# Side-chain swaps in a nanobody against RBCX protein 1

The target is chaperonin-like RBCX protein 1, a chloroplast protein from flowering plants. The site examined is a mostly helical surface that mixes charged and nonpolar side chains, and the binder is a 114-residue nanobody. All structures and binding outcomes here are predicted, and none is measured.

Target sequence: MESSARILSPTQFPSLFSLPNLNRGNVFPVRPIKPRAFKPMRLHCSKMYVPGFGEASPESKAARNLHNFFTYVAVRIVTAQLESYNPEAYLELMEFLDRHSLNDGDKFLASLMRESSRHKALALRILEVRSAYCKNDFEWDNLKRLAFKMVSESNTRIMREYLTETSPSDTEK

Starting nanobody: QVQLVESGGGLVQAEGSLRLSCLVSGDTSGALSIGWYRQAPGKQREFVARISILGNLHYADSVRGRFTISKDNSKKTLYLQMGSLQPEDTAVYYCRLNKLNDYWGQGTQVTVSS

Folding the sequences together gives this model.
């Protein structure tokens, strides 16, 4: 089973991008990553207040989680590519991963970049792939659709299970 | 979300064998790797063996030829077959699943007597 060449398709590494600035004083909305921004017609005027997020909006917290997910995806792509085409670099990256977690992707990349000149090259590759995946490969409209679907289906399932559990016909038999 | 439970550790004489198991529960999709690590008293945790996302097996030099990593997808269990055990293999052995969140088991003690 040949799998290595498929991971290294040129389309998996599109054009190089600078690191996105998530805290860029953005008067232009970050549309694709803000599912709640697609529900301005809710009962509470245009947007419900969500307590407990301090100064950060719920959308900002969700975007931070997605940002960390993009780092993880980039590491996944790079490790698979290195395992196929540069086993020495693969072992070097995996040794670093043995000592450092991906729980905080930016902290991971900052530490990787500072470990040595060879590790800096790995970090720069991961940054490039993260940017390219975010911009060119991630299906933003599909994320919105899936998020709405997951909430709707979960709400229905929870209510259905409750009604079945408390239904008189179930308790009669 | 993911829980890892190791078992199979114990006391064994040198040149003996043990088989460690790691029962994995929860969603393991998207893992970068799954593997075994160990920590001897007073030492840093070290890599033992892993299965990569491509399915390739990787071993630390100190265990190559003596240890075998495998998994059973139907039982959601990762195994480490340890042969030709030496006192230097004495350690707590940990199962690890590396994905967006890094998951570790509680560890299982392996003690190799001389």
């Amino acid at each position: 089973m040949e799998s290595s060449a498929r991971i290294l398709s040129p389309t998996q590494f599109p054009s190089l991008f600078s690191l996105p600035n998530l805290n860029r004083g953005n008067v232009f909305p970050v549309r694709p990553i803000k599912p709640r921004a697609f529900k301005p017609m809710r009962l509470h005027c245009s947007k419900m207040y969500v307590p407990g997020f301090g100064e950060a909006s719920p959308e900002s917290k969700a975007a931070r989680n997605l940002h960390n997910f993009f780092t993880y995806v980039a590491v996944r792509i790079v490790t698979a590519q290195l395992e196929s085409y540069n086993p020495e670099a693969y072992l070097e990256l995996m040794e670093f991963l043995d000592r450092h977690s991906l729980n905080d992707g930016d902290k991971f990349l900052a530490s990787l970049m500072r470990e040595s000149s060879r590790h800096k090259a790995l970090a720069l590759r991961i940054l490039e792939v993260r940017s390219a995946y975010c911009k060119n490969d991630f299906e933003w409209d599909n994320l919105k659709r899936l998020a709405f679907k997951m909430v709707s289906e979960s709400n229905t399932r929870i209510m259905r299970e409750y009604l079945t559990e408390t239904s008189p016909s179930d308790t009669e038999k | 979300q993911v829980q890892l439970v190791e078992s199979g550790g114990g006391l064994v004489q040198a040149e003996g064998s043990l088989r460690l198991s790691c029962l994995v529960s929860g969603d393991t999709s998207g893992a970068l790797s799954i593997g075994w690590y160990r920590q001897a008293p007073g030492k840093q945790r070290e890599f033992v063996a892993r299965i990569s996302i491509l399915g390739n097996l990787h071993y630390a030099d100190s265990v190559r030829g003596r240890f075998t990593i495998s998994k059973d997808n139907s039982k959601k269990t990762l195994y480490l077959q340890m042969g030709s055990l030496q006192p230097e293999d004495t350690a707590v052995y940990y199962c690890r699943l590396n994905k967006l969140n890094d998951y570790w088991g509680q560890g299982t003690q392996v003690t190799v007597s001389s």

Numbering runs sequentially along each chain, not by an antibody scheme. Initially, the binder's CDR1 loop meets target Tyr72, Val75 and Arg76, while CDR2 gathers around target Glu83. Binder Arg50 and Arg96 form salt bridges with target Asp98, which also accepts a hydrogen bond from framework Tyr37. Each variant is compared with the parent sequence, the best design at that point.

## Ala31Val and Leu32Gly

With Ala31Val and Leu32Gly in the sequence, predicted affinity is lower. In the parent, the Ala31 backbone hydrogen-bonds to target Arg76, and Leu32 rests against target Tyr72, Val75 and Arg76. The variant has no reliable placement. Glycine removes a nonpolar side chain and valine adds branching beside the backbone, so either could unsettle CDR1. Neither is kept.

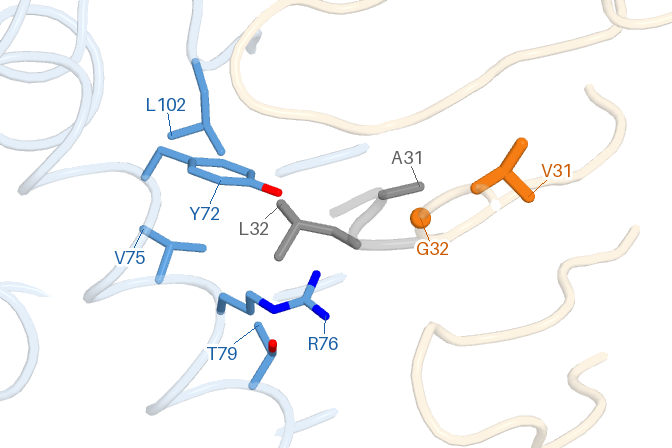
Ala31Val and Leu32Gly on the parent's pose near target Tyr72, Val75 and Arg76, with old side chains gray, new ones orange and target residues blue. Here and below, any dashes link polar atoms that lie close in one sampled model; only those that persist from model to model count as bonds in the text.

## Leu32Tyr and Leu54Tyr

The Leu32Tyr and Leu54Tyr variant is predicted to bind more weakly than the parent sequence, which stays. Leu32 loses its defined place on the helix, as does Leu54 against target Glu83, because the complex becomes uncertain. The larger rings may crowd the surface, though their effects cannot be separated.

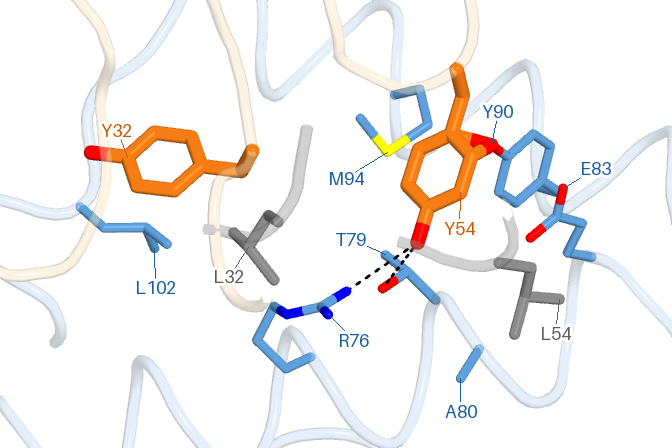
Leu32Tyr and Leu54Tyr beside target Arg76, Ala80, Glu83 and Met94.

## Leu32Tyr and Ser52Tyr

Modelled binding moves downward after Leu32Tyr and Ser52Tyr, and both are dropped. Ser52 normally donates a hydrogen bond to target Glu83, and tyrosine would hold its hydroxyl much farther out. No dependable pose emerges. Leu32Tyr is shared with the previous variant, which casts suspicion on it without isolating it.

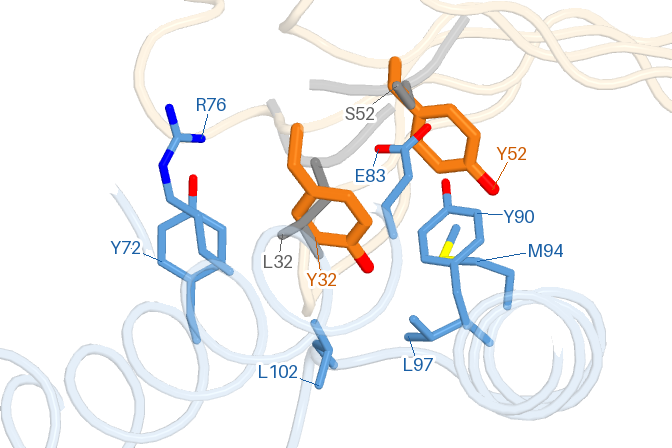
Leu32Tyr and Ser52Tyr on the parent's pose, near target Tyr72, Arg76, Glu83 and Tyr90.

## Arg50Ser

Under Arg50Ser, the interface is expected to weaken. Arg50 lies along target Met94 and pairs its charge with target Asp98, whereas the serine variant cannot be positioned with confidence. Serine has neither the reach nor the charge, and this lone swap suggests that one or both matter. Arginine is retained.

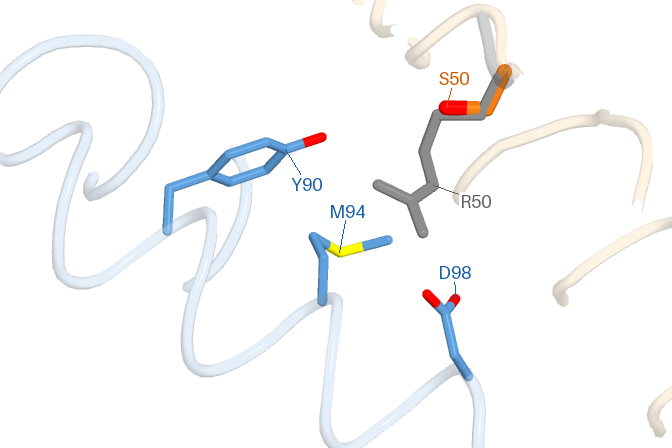
Arg50Ser on the parent's pose, facing target Tyr90, Met94 and Asp98.

## Arg50Glu and Ile53Tyr

Together, Arg50Glu and Ile53Tyr decrease predicted affinity and are discarded. Glutamate puts a negative charge where arginine paired with target Asp98, and tyrosine enlarges a side chain that sat on target Arg76 and Ala80. Repulsion and crowding are both plausible, but the pose is too uncertain to show either.

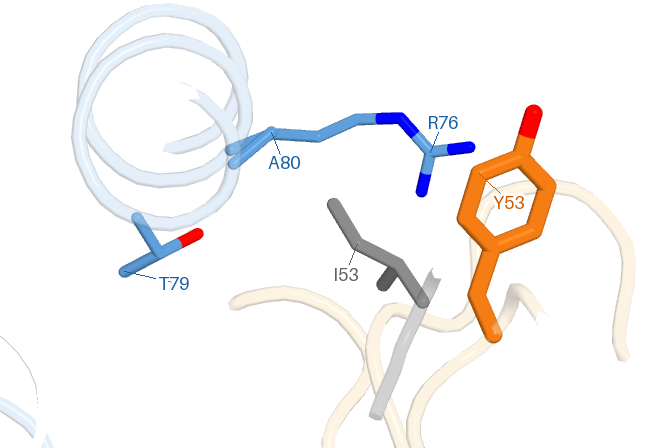
Ile53Tyr on the parent's pose, beside target Arg76, Thr79 and Ala80.

## Gly30Asp and Leu100Met

The variant with Gly30Asp and Leu100Met is predicted to associate more readily and becomes the parent sequence. Asp30 preserves glycine's backbone hydrogen bonds to target Tyr72 and Arg76. In CDR3, Leu100 touched only target Tyr72, while Met100 also reaches Asn68 and Phe69. Flexible methionine suits aromatic neighbors, and aspartate may complement the nearby target arginine, but the gain belongs to the pair.

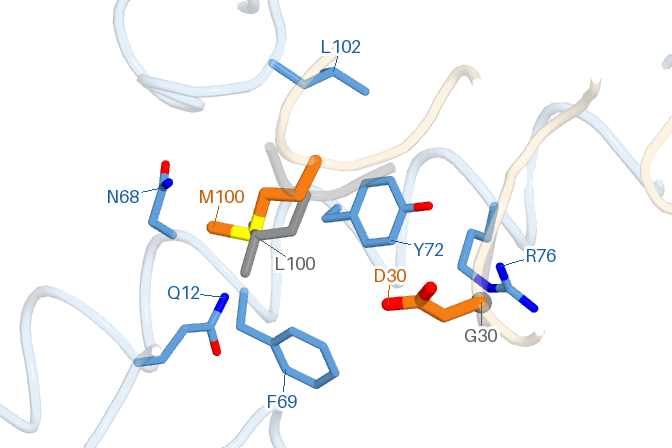
Gly30Asp and Leu100Met with target Asn68, Phe69, Tyr72 and Arg76.

## Met100Gly

Once Met100Gly is introduced, predicted affinity is far lower. The side chain covering target Asn68, Phe69 and Tyr72 disappears, and the binder no longer settles convincingly. The patch probably needs nonpolar cover, although glycine may also loosen the loop. Met100 stays.

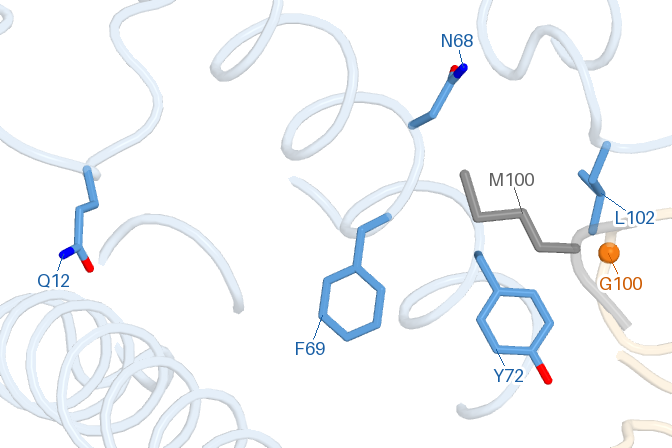
Met100Gly near target Asn68, Phe69 and Tyr72.

## Arg50Phe and Asn56Glu

With Arg50Phe and Asn56Glu, the binder is expected to bind far more weakly, so the parent sequence stands. Phenylalanine cannot replace the salt bridge to target Asp98. Glutamate turns Asn56, a hydrogen-bond donor to target Glu83, into a like-charged neighbor. Both acidic sites plausibly suffer, though no trustworthy pose is available to confirm it.

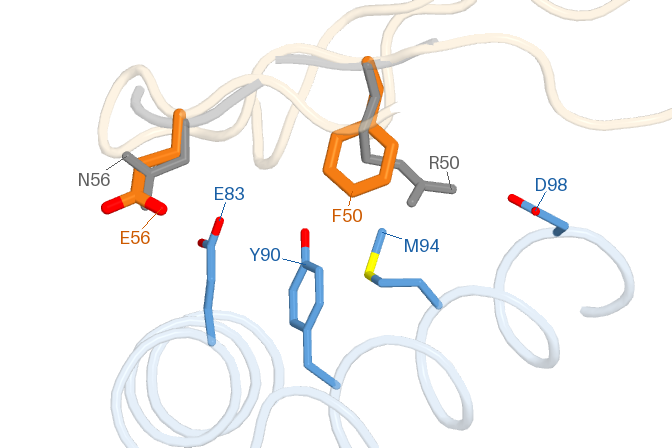
Arg50Phe and Asn56Glu on the parent's pose, near target Glu83, Met94 and Asp98.

## Ser52His and Ile53Gln

Computed binding moves downward after Ser52His and Ile53Gln, and neither is carried forward. His52 trades serine's bond to target Glu83 for a hydrogen bond to Tyr90 and packing on Tyr90 and Met94. Gln53 replaces isoleucine's packing with hydrogen bonds to target Arg76 and Thr79.

Elsewhere, binder Phe47 gains contact with target Asp98, and binder Asp102 forms a backbone bond to target Asn103. However, binder His58 loses its bond to Glu83, and Arg96 its salt bridge to Asp98. The new contacts apparently do not repay these losses.

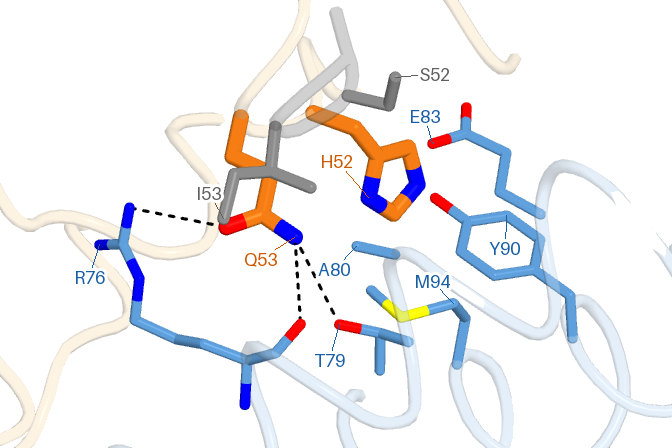
Ser52His and Ile53Gln among target Arg76, Thr79, Glu83, Tyr90 and Met94.

## Ser52His and Asn98Ile

Under Ser52His and Asn98Ile, the predicted interface is about as strong as before, and the parent sequence is kept. Here His52 maintains the bond to target Glu83 while contacting Thr79, Tyr90 and Met94. Binder Asn98 only grazed target Tyr72, Met94 and Leu97, and Ile98 similarly skims Tyr72 and Leu102.

The pose shifts, and the binder's Phe47 and Asp102 contacts reappear, but its Ile53 packing and Arg96 salt bridge are lost. Gains and losses seem to balance.

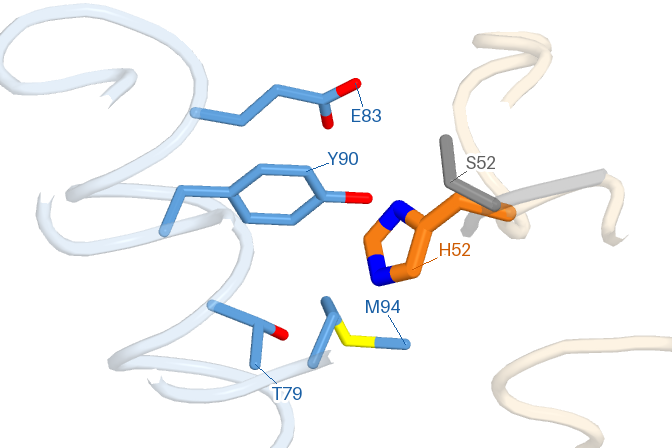
Ser52His beside target Thr79, Glu83, Tyr90 and Met94, with the parent laid onto the variant's pose.

## Asp30Glu and Asn56Thr

The Asp30Glu and Asn56Thr swaps decrease predicted affinity and are set aside. Glu30 keeps the backbone bonds to target Tyr72 and Arg76. Thr56 still hydrogen-bonds to target Glu83 but lacks asparagine's packing against it, and binder Leu54 loses a contact it makes with target Ala80 in the parent. A looser CDR2 fit is one possible explanation.

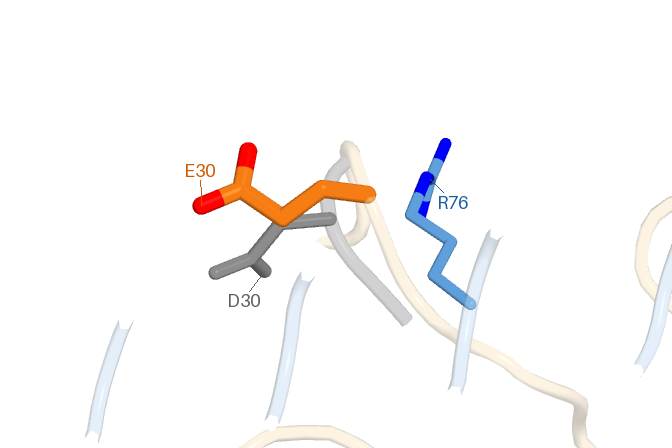
Asp30Glu next to target Arg76.

## Leu54Pro

The Leu54Pro variant is predicted to associate far less readily. Leu54 lies against target Ala80 and Glu83, and with proline there is no credible pose. Proline shortens the side chain, removes a backbone donor and restricts the loop, so it may distort the surrounding CDR2 contacts. Leucine remains.

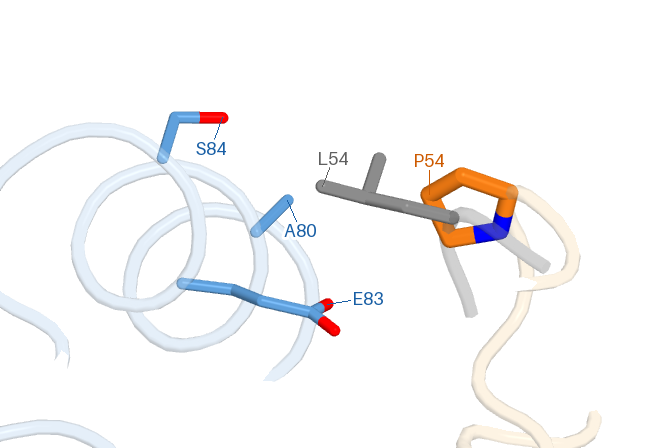
Leu54Pro on the parent's pose, near target Ala80, Glu83 and Ser84.

## Asn98Leu

With Asn98Leu in place, predicted affinity is higher, and this variant becomes the parent sequence. Like asparagine, leucine only brushes target Tyr72, Met94 and Leu97, while binder Leu54 loses its contact with target Ala80. These contacts do not explain the gain. Leucine may suit the nonpolar surroundings, although isoleucine brought no net benefit when paired with Ser52His.

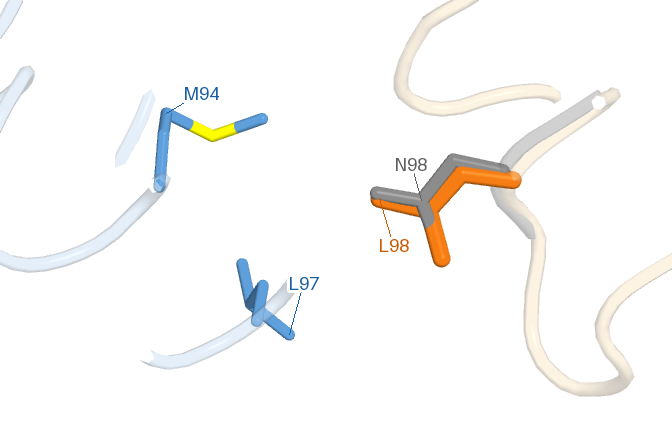
Asn98Leu beside target Met94 and Leu97.

## Thr28Ile and Leu57Pro

The binder carrying Thr28Ile and Leu57Pro is predicted to bind more strongly, and both swaps are adopted. Neither position touches the target consistently, before or after. Binder Leu54 regains target Ala80, and His58 now packs on target Glu83. CDR1 meanwhile loses backbone bonds from Asp30 and Leu32 to target Tyr72, and from Ala31 to Arg76. An indirect effect on loop shape is plausible, but neither swap can be credited alone.

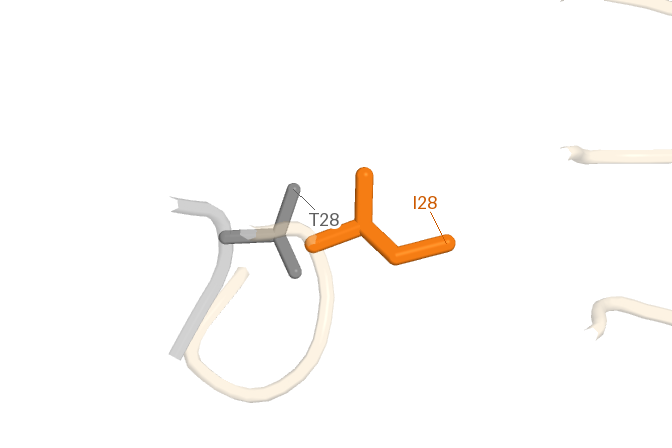
Thr28Ile, with no target residue close enough to be drawn.

## Met100Leu

Modelled binding stays about level after Met100Leu, so methionine is retained. Leucine keeps the contact with target Tyr72 but gives up Asn68 and Phe69. Methionine's extra reach therefore seems to add little in this background, which cautions against crediting it for the earlier gain alongside Gly30Asp.

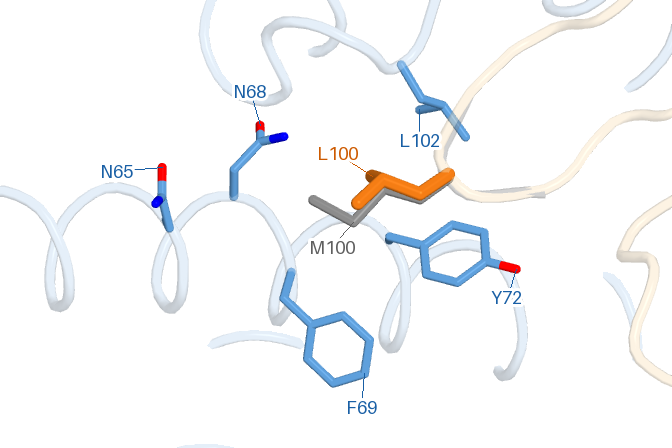
Met100Leu near target Asn68, Phe69 and Tyr72.

## The resulting design

The best design carries Thr28Ile, Gly30Asp, Leu57Pro, Asn98Leu and Leu100Met. It is predicted to bind far better than the starting nanobody, with a confidently modelled interface.

Final sequence: QVQLVESGGGLVQAEGSLRLSCLVSGDISDALSIGWYRQAPGKQREFVARISILGNPHYADSVRGRFTISKDNSKKTLYLQMGSLQPEDTAVYYCRLLKMNDYWGQGTQVTVSS

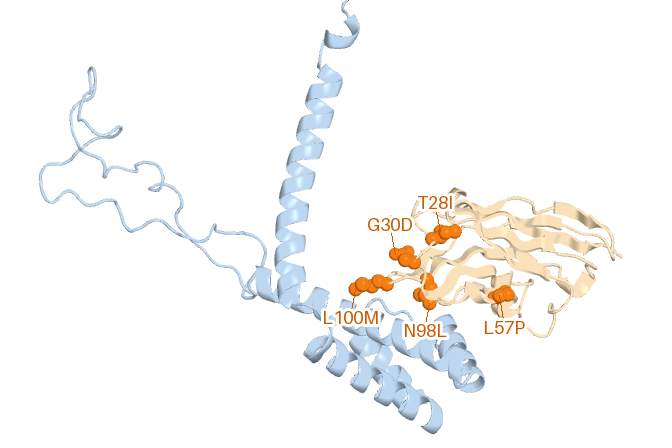
The final complex, with the target pale blue, the binder pale orange and side chains that differ from the start as orange spheres.

## What this target wants

The predictions favor complementary partners for the target's Asp98 and Glu83. Binder Arg50 and Arg96 supply positive charge to Asp98, supported by a hydrogen bond from Tyr37. Binder Ser52, Asn56 and His58 supply hydrogen bonds to Glu83.

Around these, the predictions favor medium-sized nonpolar binder side chains: Leu32 on target Tyr72, Arg76 and Met94, Ile53 and Leu54 around target Ala80, Leu98 on target Leu97, and methionine or leucine at 100 on target Tyr72. Binder Asp30 holds target Arg76 through its backbone. Ile28 and Pro57 are favored as a pair despite having no steady contact.

The clearest changes to avoid are replacing binder Arg50, putting glycine at 100 and putting proline at 54. Glycine or tyrosine at 32, tyrosine in CDR2 and glutamate at 56 also fare poorly in the predictions, though only in combination with other swaps. New contacts show no predicted benefit in the variants that give up the Arg96 salt bridge.